Client: Here are my target, a DUF2170 family protein from Halomonas, and a nanobody designed against it.

Target: MTSITSIKNDIAEHVMWNLDLQHDCIRITNDDEIDVYLAHHGHQIIIESLLFESDAVIDSASLNDHILRTHQLLPLSSVGIKNIGGVDYYIAFGALSSTSSSQDIIHEIDVLMSNIPKFVSAYSDHIRVGEPA

Starting nanobody: QVQLQESGGGLVQSGGSLRLSCAASRNWFLYFKVGWYRQAPGNQRELVASIRGSGRTNYVDSVKGRFTISRDIAENTVYLQMNSLNPEDTAVYYCKGDAFLSARHYSYWGKGTQVTVSS

Computed backbone of the complex, before any changes:
């Protein structure tokens, strides 16, 4: 059975990312301060990163339709909504078999990290910003 | 630490042109939204023009057709080309960048650059 600790150790041999083992996941941070969280659950490894809260979205129905039509245009990563602590977040994520090699896991993380700013940019028209106090 | 540096302000005759630049210390900062704001003495700071990560631009009515916001991602810089300037454009111009990192919204302001349009 592959453990989260063994995954951390295997990845650490081949990357320059900061790896921080937390209770049930690995927090992985690159030089641009982009965070990716890796979790191992049963037969699947999930890597994910938070994009923005649903409360930041002007019109969620419009954004959700746009996401469903476009998120596949970026390689290896998908977009979804996840409830964390009672708050809905838009997330970018990738899913791998738990039997994936360290090389495959590293590649998925690297692609996800490069896609984060691209997703935020692509959906930026749907985000409210700059409201005066 | 993200830093924004404006340049290109100064004194110009009515009808003249200026190009403002806003350079950011981190490239990811430009992916969400960058805006130019201005504040004349005694007034509140107001949005002048903005550009979103998608490339969509927005302008206040008083500058449409005269001002153009653009960005150079490779140089990590946003520009405001200001043409047909008039004395009502006199203000301190500020660059503001908006970014998300781990779902947290961060806003950064530049120090401002003075634009003075003489009649």
């Amino acid at each position: 059975m592959t453990s989260i600790t063994s995954i951390k150790n295997d990845i650490a041999e081949h990357v320059m990312w900061n790896l921080d083992l937390q209770h049930d996941c690995i927090r992985i941070t690159n030089d641009d301060e982009i965070d990716v969280y890796l979790a191992h659950h049963g037969h699947q490894i999930i890597i994910e990163s938070l994009l923005f809260e649903s409360d930041a979205v002007i019109d969620s129905a419009s954004l959700n339709d746009h996401i469903l039509r476009t998120h596949q245009l970026l390689p290896l990563s998908s977009v979804g909504i996840k409830n964390i602590g009672g708050v809905d977040y838009y997330i970018a994520f990738g899913a791998l078999s738990s039997t994936s090699s360290s090389q495959d896991i590293i590649h998925e993380i690297d692609v996800l990290m490069s896609n984060i700013p691209k997703f935020v940019s692509a959906y930026s028209d749907h985000i409210r910003v700059g409201e005066p106090a | 630490q993200v830093q924004l540096q404006e340049s290109g302000g100064g004194l110009v005759q009515s009808g003249g042109s200026l190009r403002l630049s806003c350079a950011a210390s981190r490239n990811w900062f430009l992916y969400f939204k960058v805006g130019w704001y201005r504040q004349a003495p005694g007034n509140q700071r107001e949005l002048v023009a903005s550009i979103r990560g998608s490339g969509r631009t927005n302008y206040v009515d008083s500058v449409k057709g005269r001002f153009t916001i653009s960005r150079d991602i490779a140089e990590n810089t946003v520009y405001l080309q200001m043409n047909s300037l008039n004395p009502e454009d006199t203000a301190v111009y500020y660059c503001k960048g908006d970014a998300f990192l781990s779902a947290r919204h961060y806003s950064y302001w530049g120090k401002g650059t003075q634009v003075t349009v003489s009649s």

How does the nanobody sit?

Consultant: All structures and binding outcomes here are computed from modelled interfaces, not measured. Numbering runs sequentially along each chain, without an antibody scheme.

In CDR1, R26 forms a salt bridge with target E33, while Y31, F32 and K33 lie along the target's helix and loop from P117 to V129. In CDR2, R52, G53, S54 and R56 make polar contacts around target S124 and D125. In CDR3, F100, L101 and A103 cover target strand residues including I34, L50 and F52.

Client: What does S102N do in CDR3? The serine only grazes target D35 and L50.

Consultant: It is predicted to improve binding, so this candidate becomes the parent, the design that further edits build on. N102 hydrogen-bonds to the backbone of target E33 and D35, and to the D35 side chain. The longer amide probably reaches partners on this strand that serine cannot, outweighing the loss of binder R26's salt bridge.

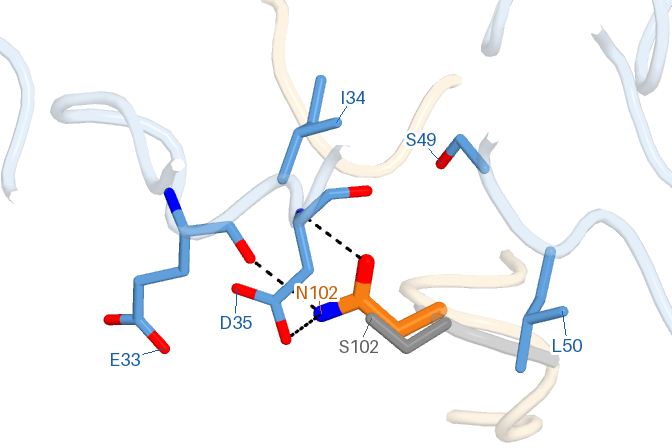
S102N beside target E33, D35 and L50, with the old side chain gray, the new one orange and target residues blue. These views use one predicted model apiece and draw its polar contacts as dashes; the text goes by what most predictions agree on, which may be fewer bonds.

Client: What about F32Y with H105P? F32 rests on target V120, S124 and I127, and H105 in CDR3 brushes target G130.

Consultant: The pair is predicted to be neutral, and the parent stays. Y32 keeps only target I127, and P105 has no lasting contact. The lost packing may matter little, or the edits may offset each other.

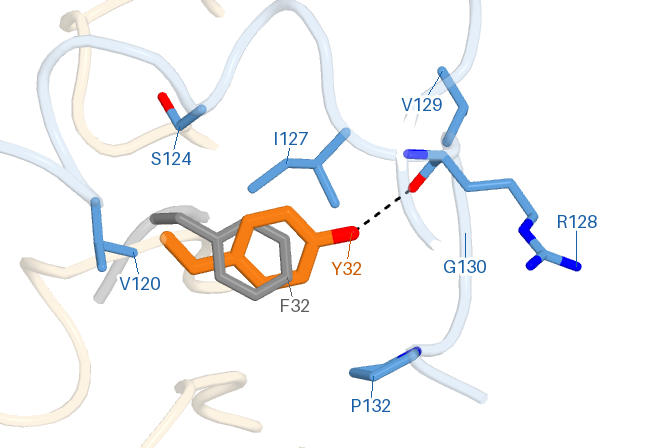
F32Y among target V120, S124, I127 and V129.

Client: And L101I, where the leucine lies against target E33 and I34?

Consultant: It scores level with the parent and is not kept. I101 only skims target E33, while binder F100 picks up target A56, which may compensate.

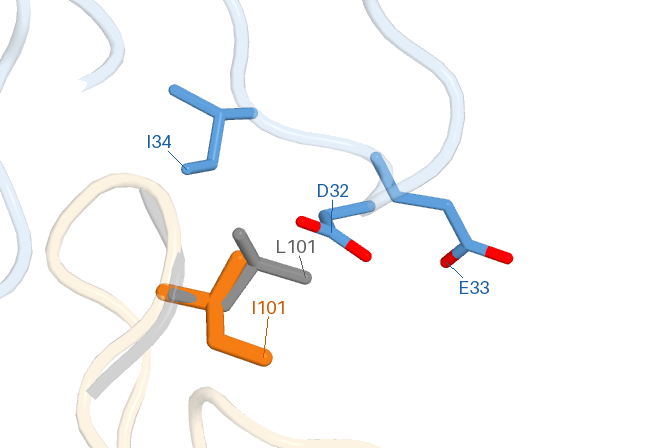
L101I next to target D32, E33 and I34.

Client: Suppose N102D comes with A103I. N102 bonds to target E33 and D35, and A103 nestles against target L50, F52 and Y89.

Consultant: That candidate is far less likely to bind, by the model, and is dropped. No reliable pose emerges. Aspartate would face an acidic strand without the amide's hydrogen-bond donor, and isoleucine may crowd the alanine's niche. Either could be responsible.

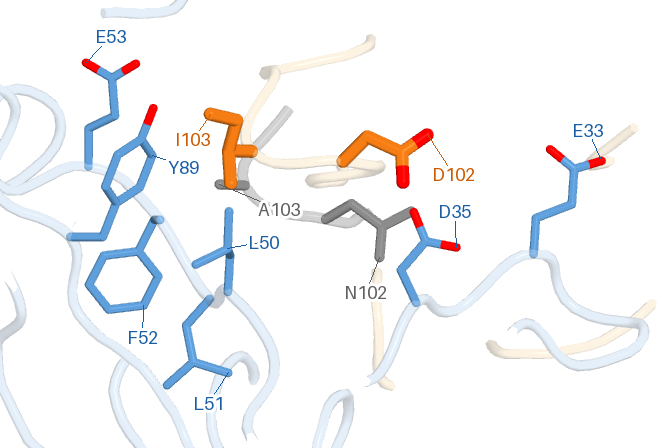
N102D and A103I laid onto the parent's pose, near target E33, D35, L50, F52 and Y89.

Client: How do F29L and F100L fare? F29 in CDR1 has no stable target contact, and F100 sits on target F52 and I127.

Consultant: Together they score above the parent, and both carry forward. L100 meets target F52 and V120, while L29 stays unengaged. Binder R26 regains its salt bridge, Y31 returns to target P117, and W28 bonds to the backbone of target D32. Leucine may fit the hydrophobic patch better, or CDR1 may settle differently; neither edit is isolated.

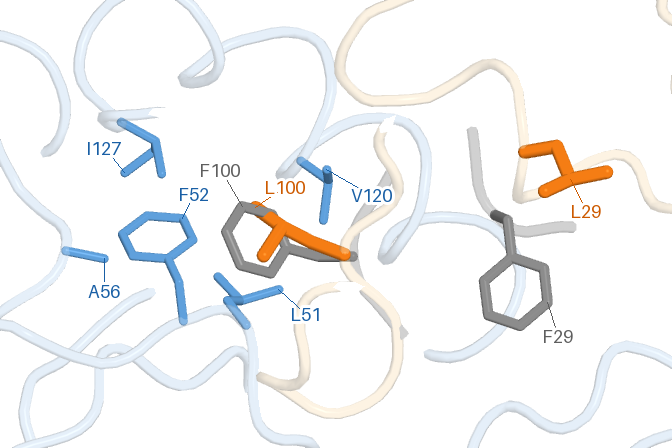
F100L and F29L, with target F52, V120 and I127.

Client: What if L100A accompanies A103I? L100 touches target F52 and V120, and A103 still meets target L50, F52 and Y89.

Consultant: This is predicted to be strongly deleterious, so the parent stands. The nanobody cannot be placed with confidence. A103I is common to two large drops, which suggests crowding, but trimming L100 could also leave a hydrophobic gap.

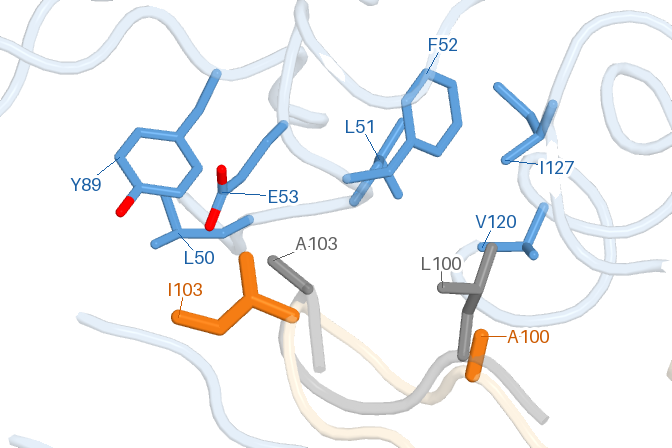
A103I and L100A, with target L50, F52, Y89 and V120.

Client: Take F32Y with L100Y. In this parent, F32 contacts target S124, I127 and V129, and L100 contacts target F52 and V120.

Consultant: The candidate is inferior by the score and is set aside. Y32 adds hydrogen bonds to the backbone of target I127 and R128, and Y100 trades target V120 for I127. Binder S54 loses its backbone bond to target S121. As F32Y appears in an earlier neutral pair, the bulky, more polar ring at 100 is the likelier cause.

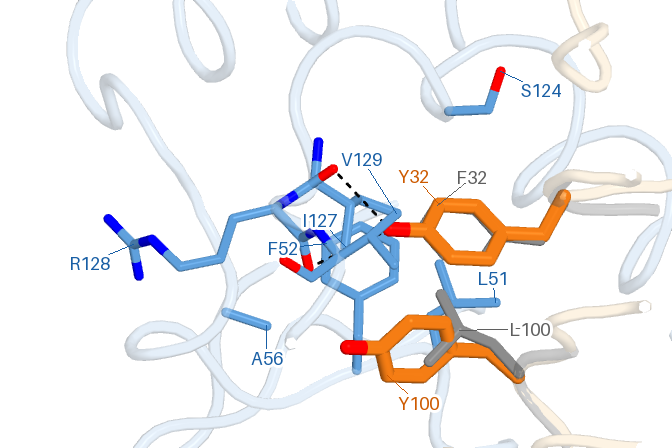
F32Y and L100Y, with target F52, S124, I127 and R128.

Client: What happens with Y31R and L101Y? Y31 lies on target P117 and V120, with a backbone bond to target S121. L101 leans on target E33 and I34.

Consultant: They score far below the parent, and neither stays. Without a trustworthy pose, the reason is conjecture: arginine brings charge to a nonpolar patch, and tyrosine may be too large at 101.

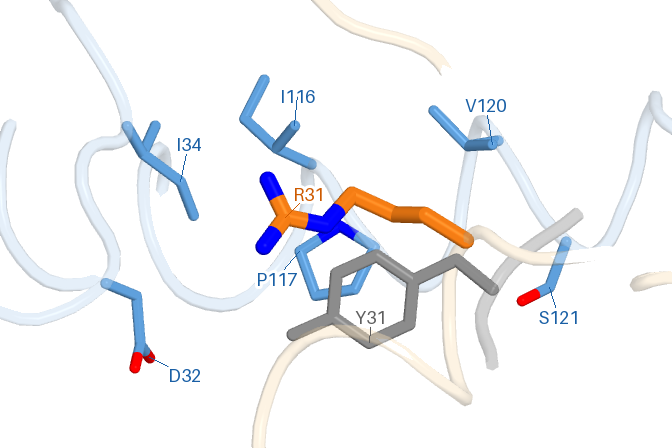
Y31R laid onto the parent's pose, near target P117, V120 and S121.

Client: Consider N27E, Y31E, R52K and G53A together. N27 hydrogen-bonds to target D32, and Y31 has those same helix contacts. R52 bonds to the backbone of target S124 and I127 and touches D125, while G53's backbone bonds to target S124.

Consultant: The set is predicted to impair binding and is discarded. E27 leaves the target, E31 keeps only its backbone bond, K52 holds only target S124, and A53 rests on target S121 instead. Binder R26, W28 and S54 also lose polar contacts. Added acids probably suit this acidic surface poorly, and lysine lacks arginine's spread of donors, but the blame cannot be divided.

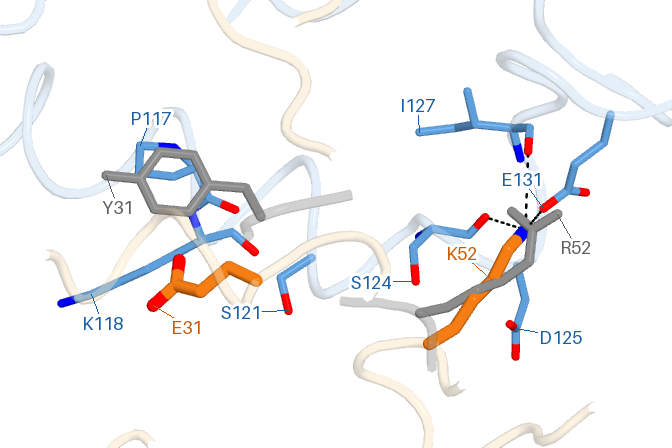
R52K and Y31E, with target P117, S121, S124, D125 and I127.

Client: And R26K, Y31R, R52H and L101I? R26 pairs with target E33 and bonds to the backbone of target D31. Y31 and R52 hold the target helix, and L101 touches target E33 and I34.

Consultant: By the model, this candidate is much less likely to bind, so the parent remains. Its placement is too uncertain to give contacts. L101I alone is neutral in an earlier parent, so suspicion falls on the others, including Y31R, which is shared with another large drop.

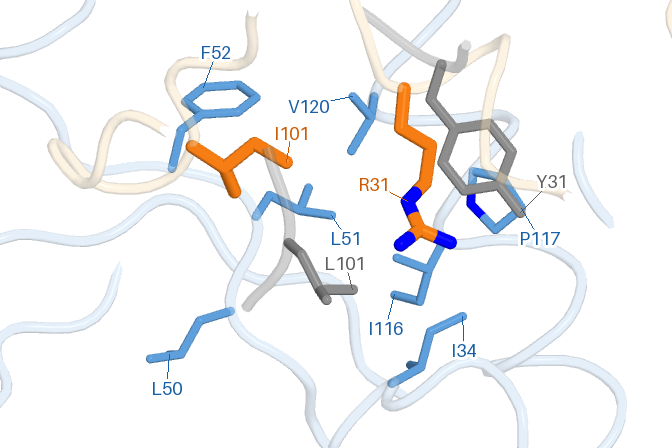
Y31R and L101I laid onto the parent's pose, near target I34, P117 and V120.

Client: What about H105R alone? The histidine now rests on target V129.

Consultant: It is predicted to be neutral and is not adopted. R105 bonds to the backbone of target R128 and touches target E131. Losses elsewhere may cancel that gain: binder Y31 lets go of target S121, and binder D98 of target V129.

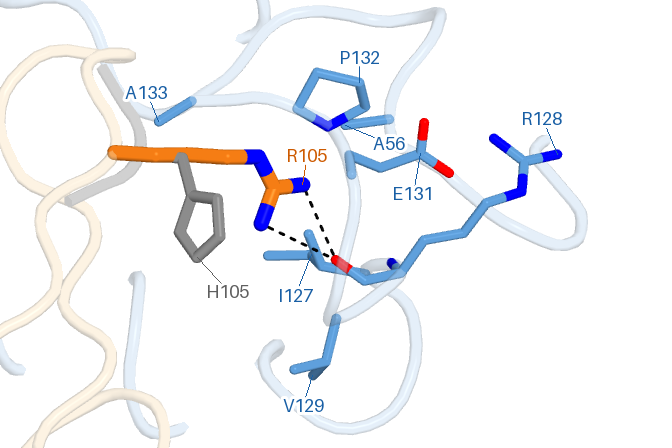
H105R near target R128, V129 and E131.

Client: How does A99M do? That CDR3 alanine makes no persistent target contact.

Consultant: It ties with the parent by the score, and the parent is kept. Methionine finds no partner either. CDR1 contacts shuffle, with L30 replacing Y31 on target P117, to no evident net effect.

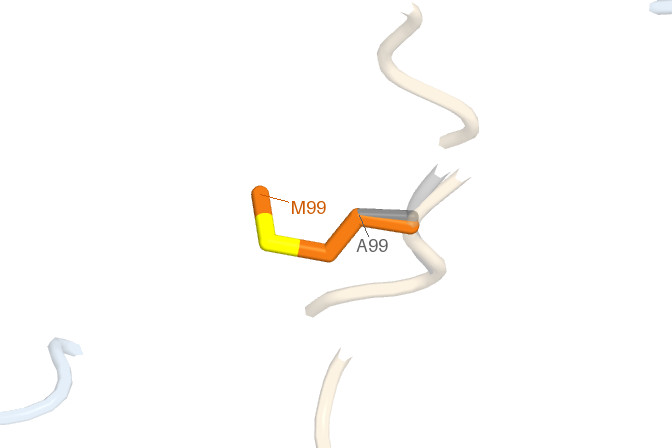
A99M, with no target residue close enough to draw.

Client: What of R26T with F32Y? R26 engages target D31 and E33, and F32 covers target S124, I127 and V129.

Consultant: The candidate is about as likely to bind as the parent, by the model, and does not replace it. T26 loses contact, while Y32 adds bonds to the backbone of target I127 and V129. Binder K33 and R52 gain salt bridges to target E131, perhaps making up for the one lost.

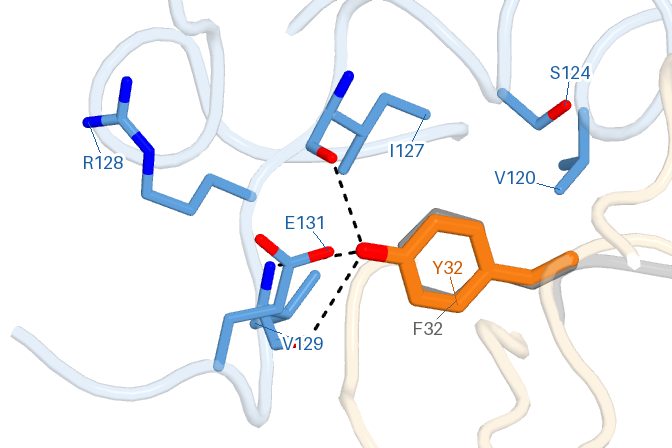
F32Y, with target S124, I127, V129 and E131.

Client: And K33V with R56T? K33 makes only glancing contact with target V129, and R56 lies against target D125.

Consultant: These are predicted to be beneficial, and both enter the parent. V33 packs against target V129, and T56 hydrogen-bonds to target D125. Each shorter side chain seems to match its partner, one nonpolar and one polar, though their separate contributions are unknown.

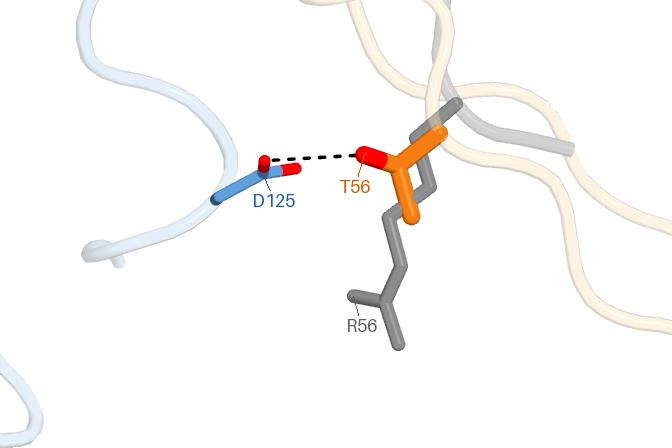
R56T beside target D125.

Client: Suppose W28L, F32Y, A99M and H105R are combined. W28 touches target D32, F32 covers target S124, I127 and V129, A99 has no steady partner, and H105 grazes target V129.

Consultant: The combination is superior by the score and becomes the parent. L28 and M99 make no lasting contact, Y32 keeps the same packing, and R105 reaches target A56 and the backbone of R128. Binder N27 and L29 settle onto target P117 as Y31 leaves it. Removing the tryptophan may let CDR1 rearrange, but the other edits, though seen in neutral candidates, could contribute in this setting.

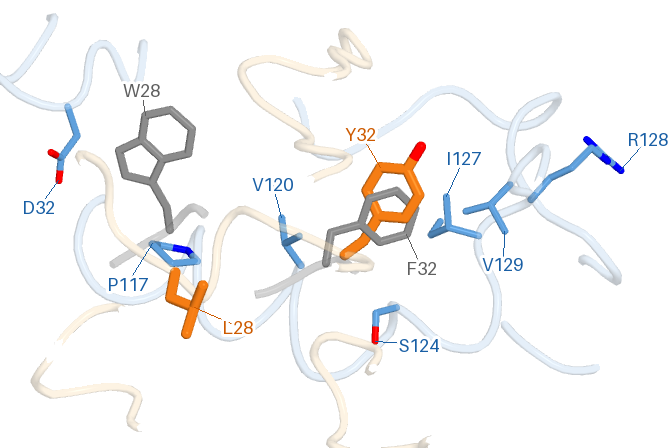
F32Y and W28L, with target D32, P117, S124, I127 and V129.

Client: What does N58Y do? That CDR2 asparagine has no regular contact with the target.

Consultant: It scores about the same as the parent and is left out. The tyrosine also stays unengaged, which probably explains the result.

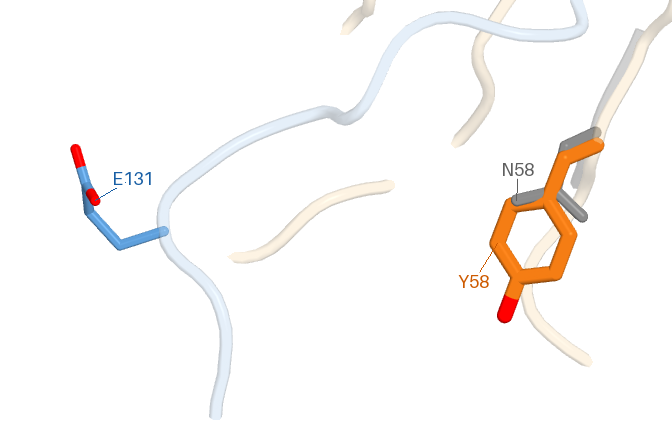
N58Y, with target E131.

Client: How about Y32F with S107I? Y32 lies on target S124, I127 and V129, while S107 in CDR3 has no stable contact.

Consultant: The predicted effect is neutral, leaving the parent in place. F32 covers the same residues and I107 gains no partner, suggesting that the hydroxyl at 32 is dispensable.

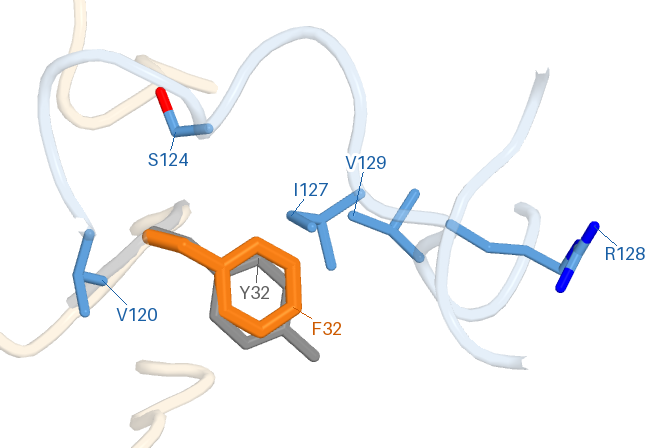
Y32F among target S124, I127 and V129.

Client: And L29Q with L30V in CDR1? Both leucines touch target P117, and L29 also meets target S121.

Consultant: The candidate is on a par with the parent by the score, so neither edit is taken. Both new residues still touch target P117, and Q29's backbone bonds to target S121. This stretch apparently tolerates some change in size and polarity.

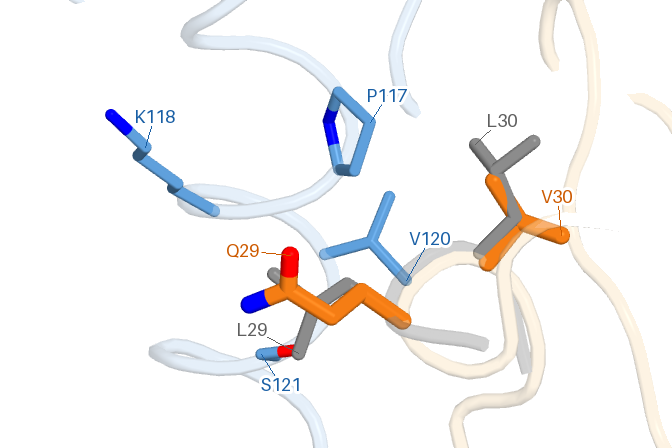
L29Q and L30V, with target P117 and S121.

Client: Which design is best overall?

Consultant: The one carrying W28L, F29L, F32Y, K33V, R56T, A99M, F100L, S102N and H105R. It scores far above the start, and its predicted interface is confident.

Final nanobody: QVQLQESGGGLVQSGGSLRLSCAASRNLLLYYVVGWYRQAPGNQRELVASIRGSGTTNYVDSVKGRFTISRDIAENTVYLQMNSLNPEDTAVYYCKGDMLLNARRYSYWGKGTQVTVSS

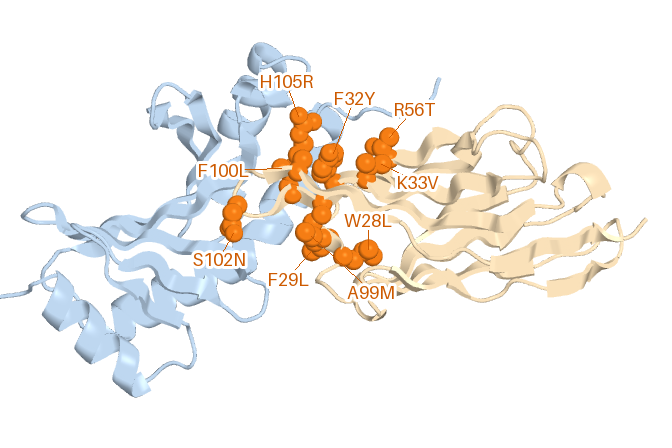
The whole final complex, with the target pale blue, the binder pale orange and side chains that differ from the start as orange spheres.

Client: So what does this target want from a binder?

Consultant: In CDR3, the predictions favor an amide at 102 to hydrogen-bond with target E33 and D35, the only gain traced to a single edit. Around it they favor leucine at 100 against target F52, V120 and I127, an aliphatic residue at 101, and a small alanine at 103 against target L50, F52 and Y89.

Along the target's helix and loop, they favor either phenylalanine or tyrosine at binder position 32, with valine at 33 on target V129. Binder R52, G53, S54 and T56 supply hydrogen bonds around target S121, S124 and D125. Binder positions 29, 30, 58, 99 and 107 look tolerant.

The predictions disfavor candidates with a charged residue at 31, an acid at 27 or 102, isoleucine at 103, alanine or tyrosine at 100, tyrosine at 101, or replacements for R52 and G53. Each of those warnings comes from combined edits, so treat them as risks to avoid, with the individual causes unresolved.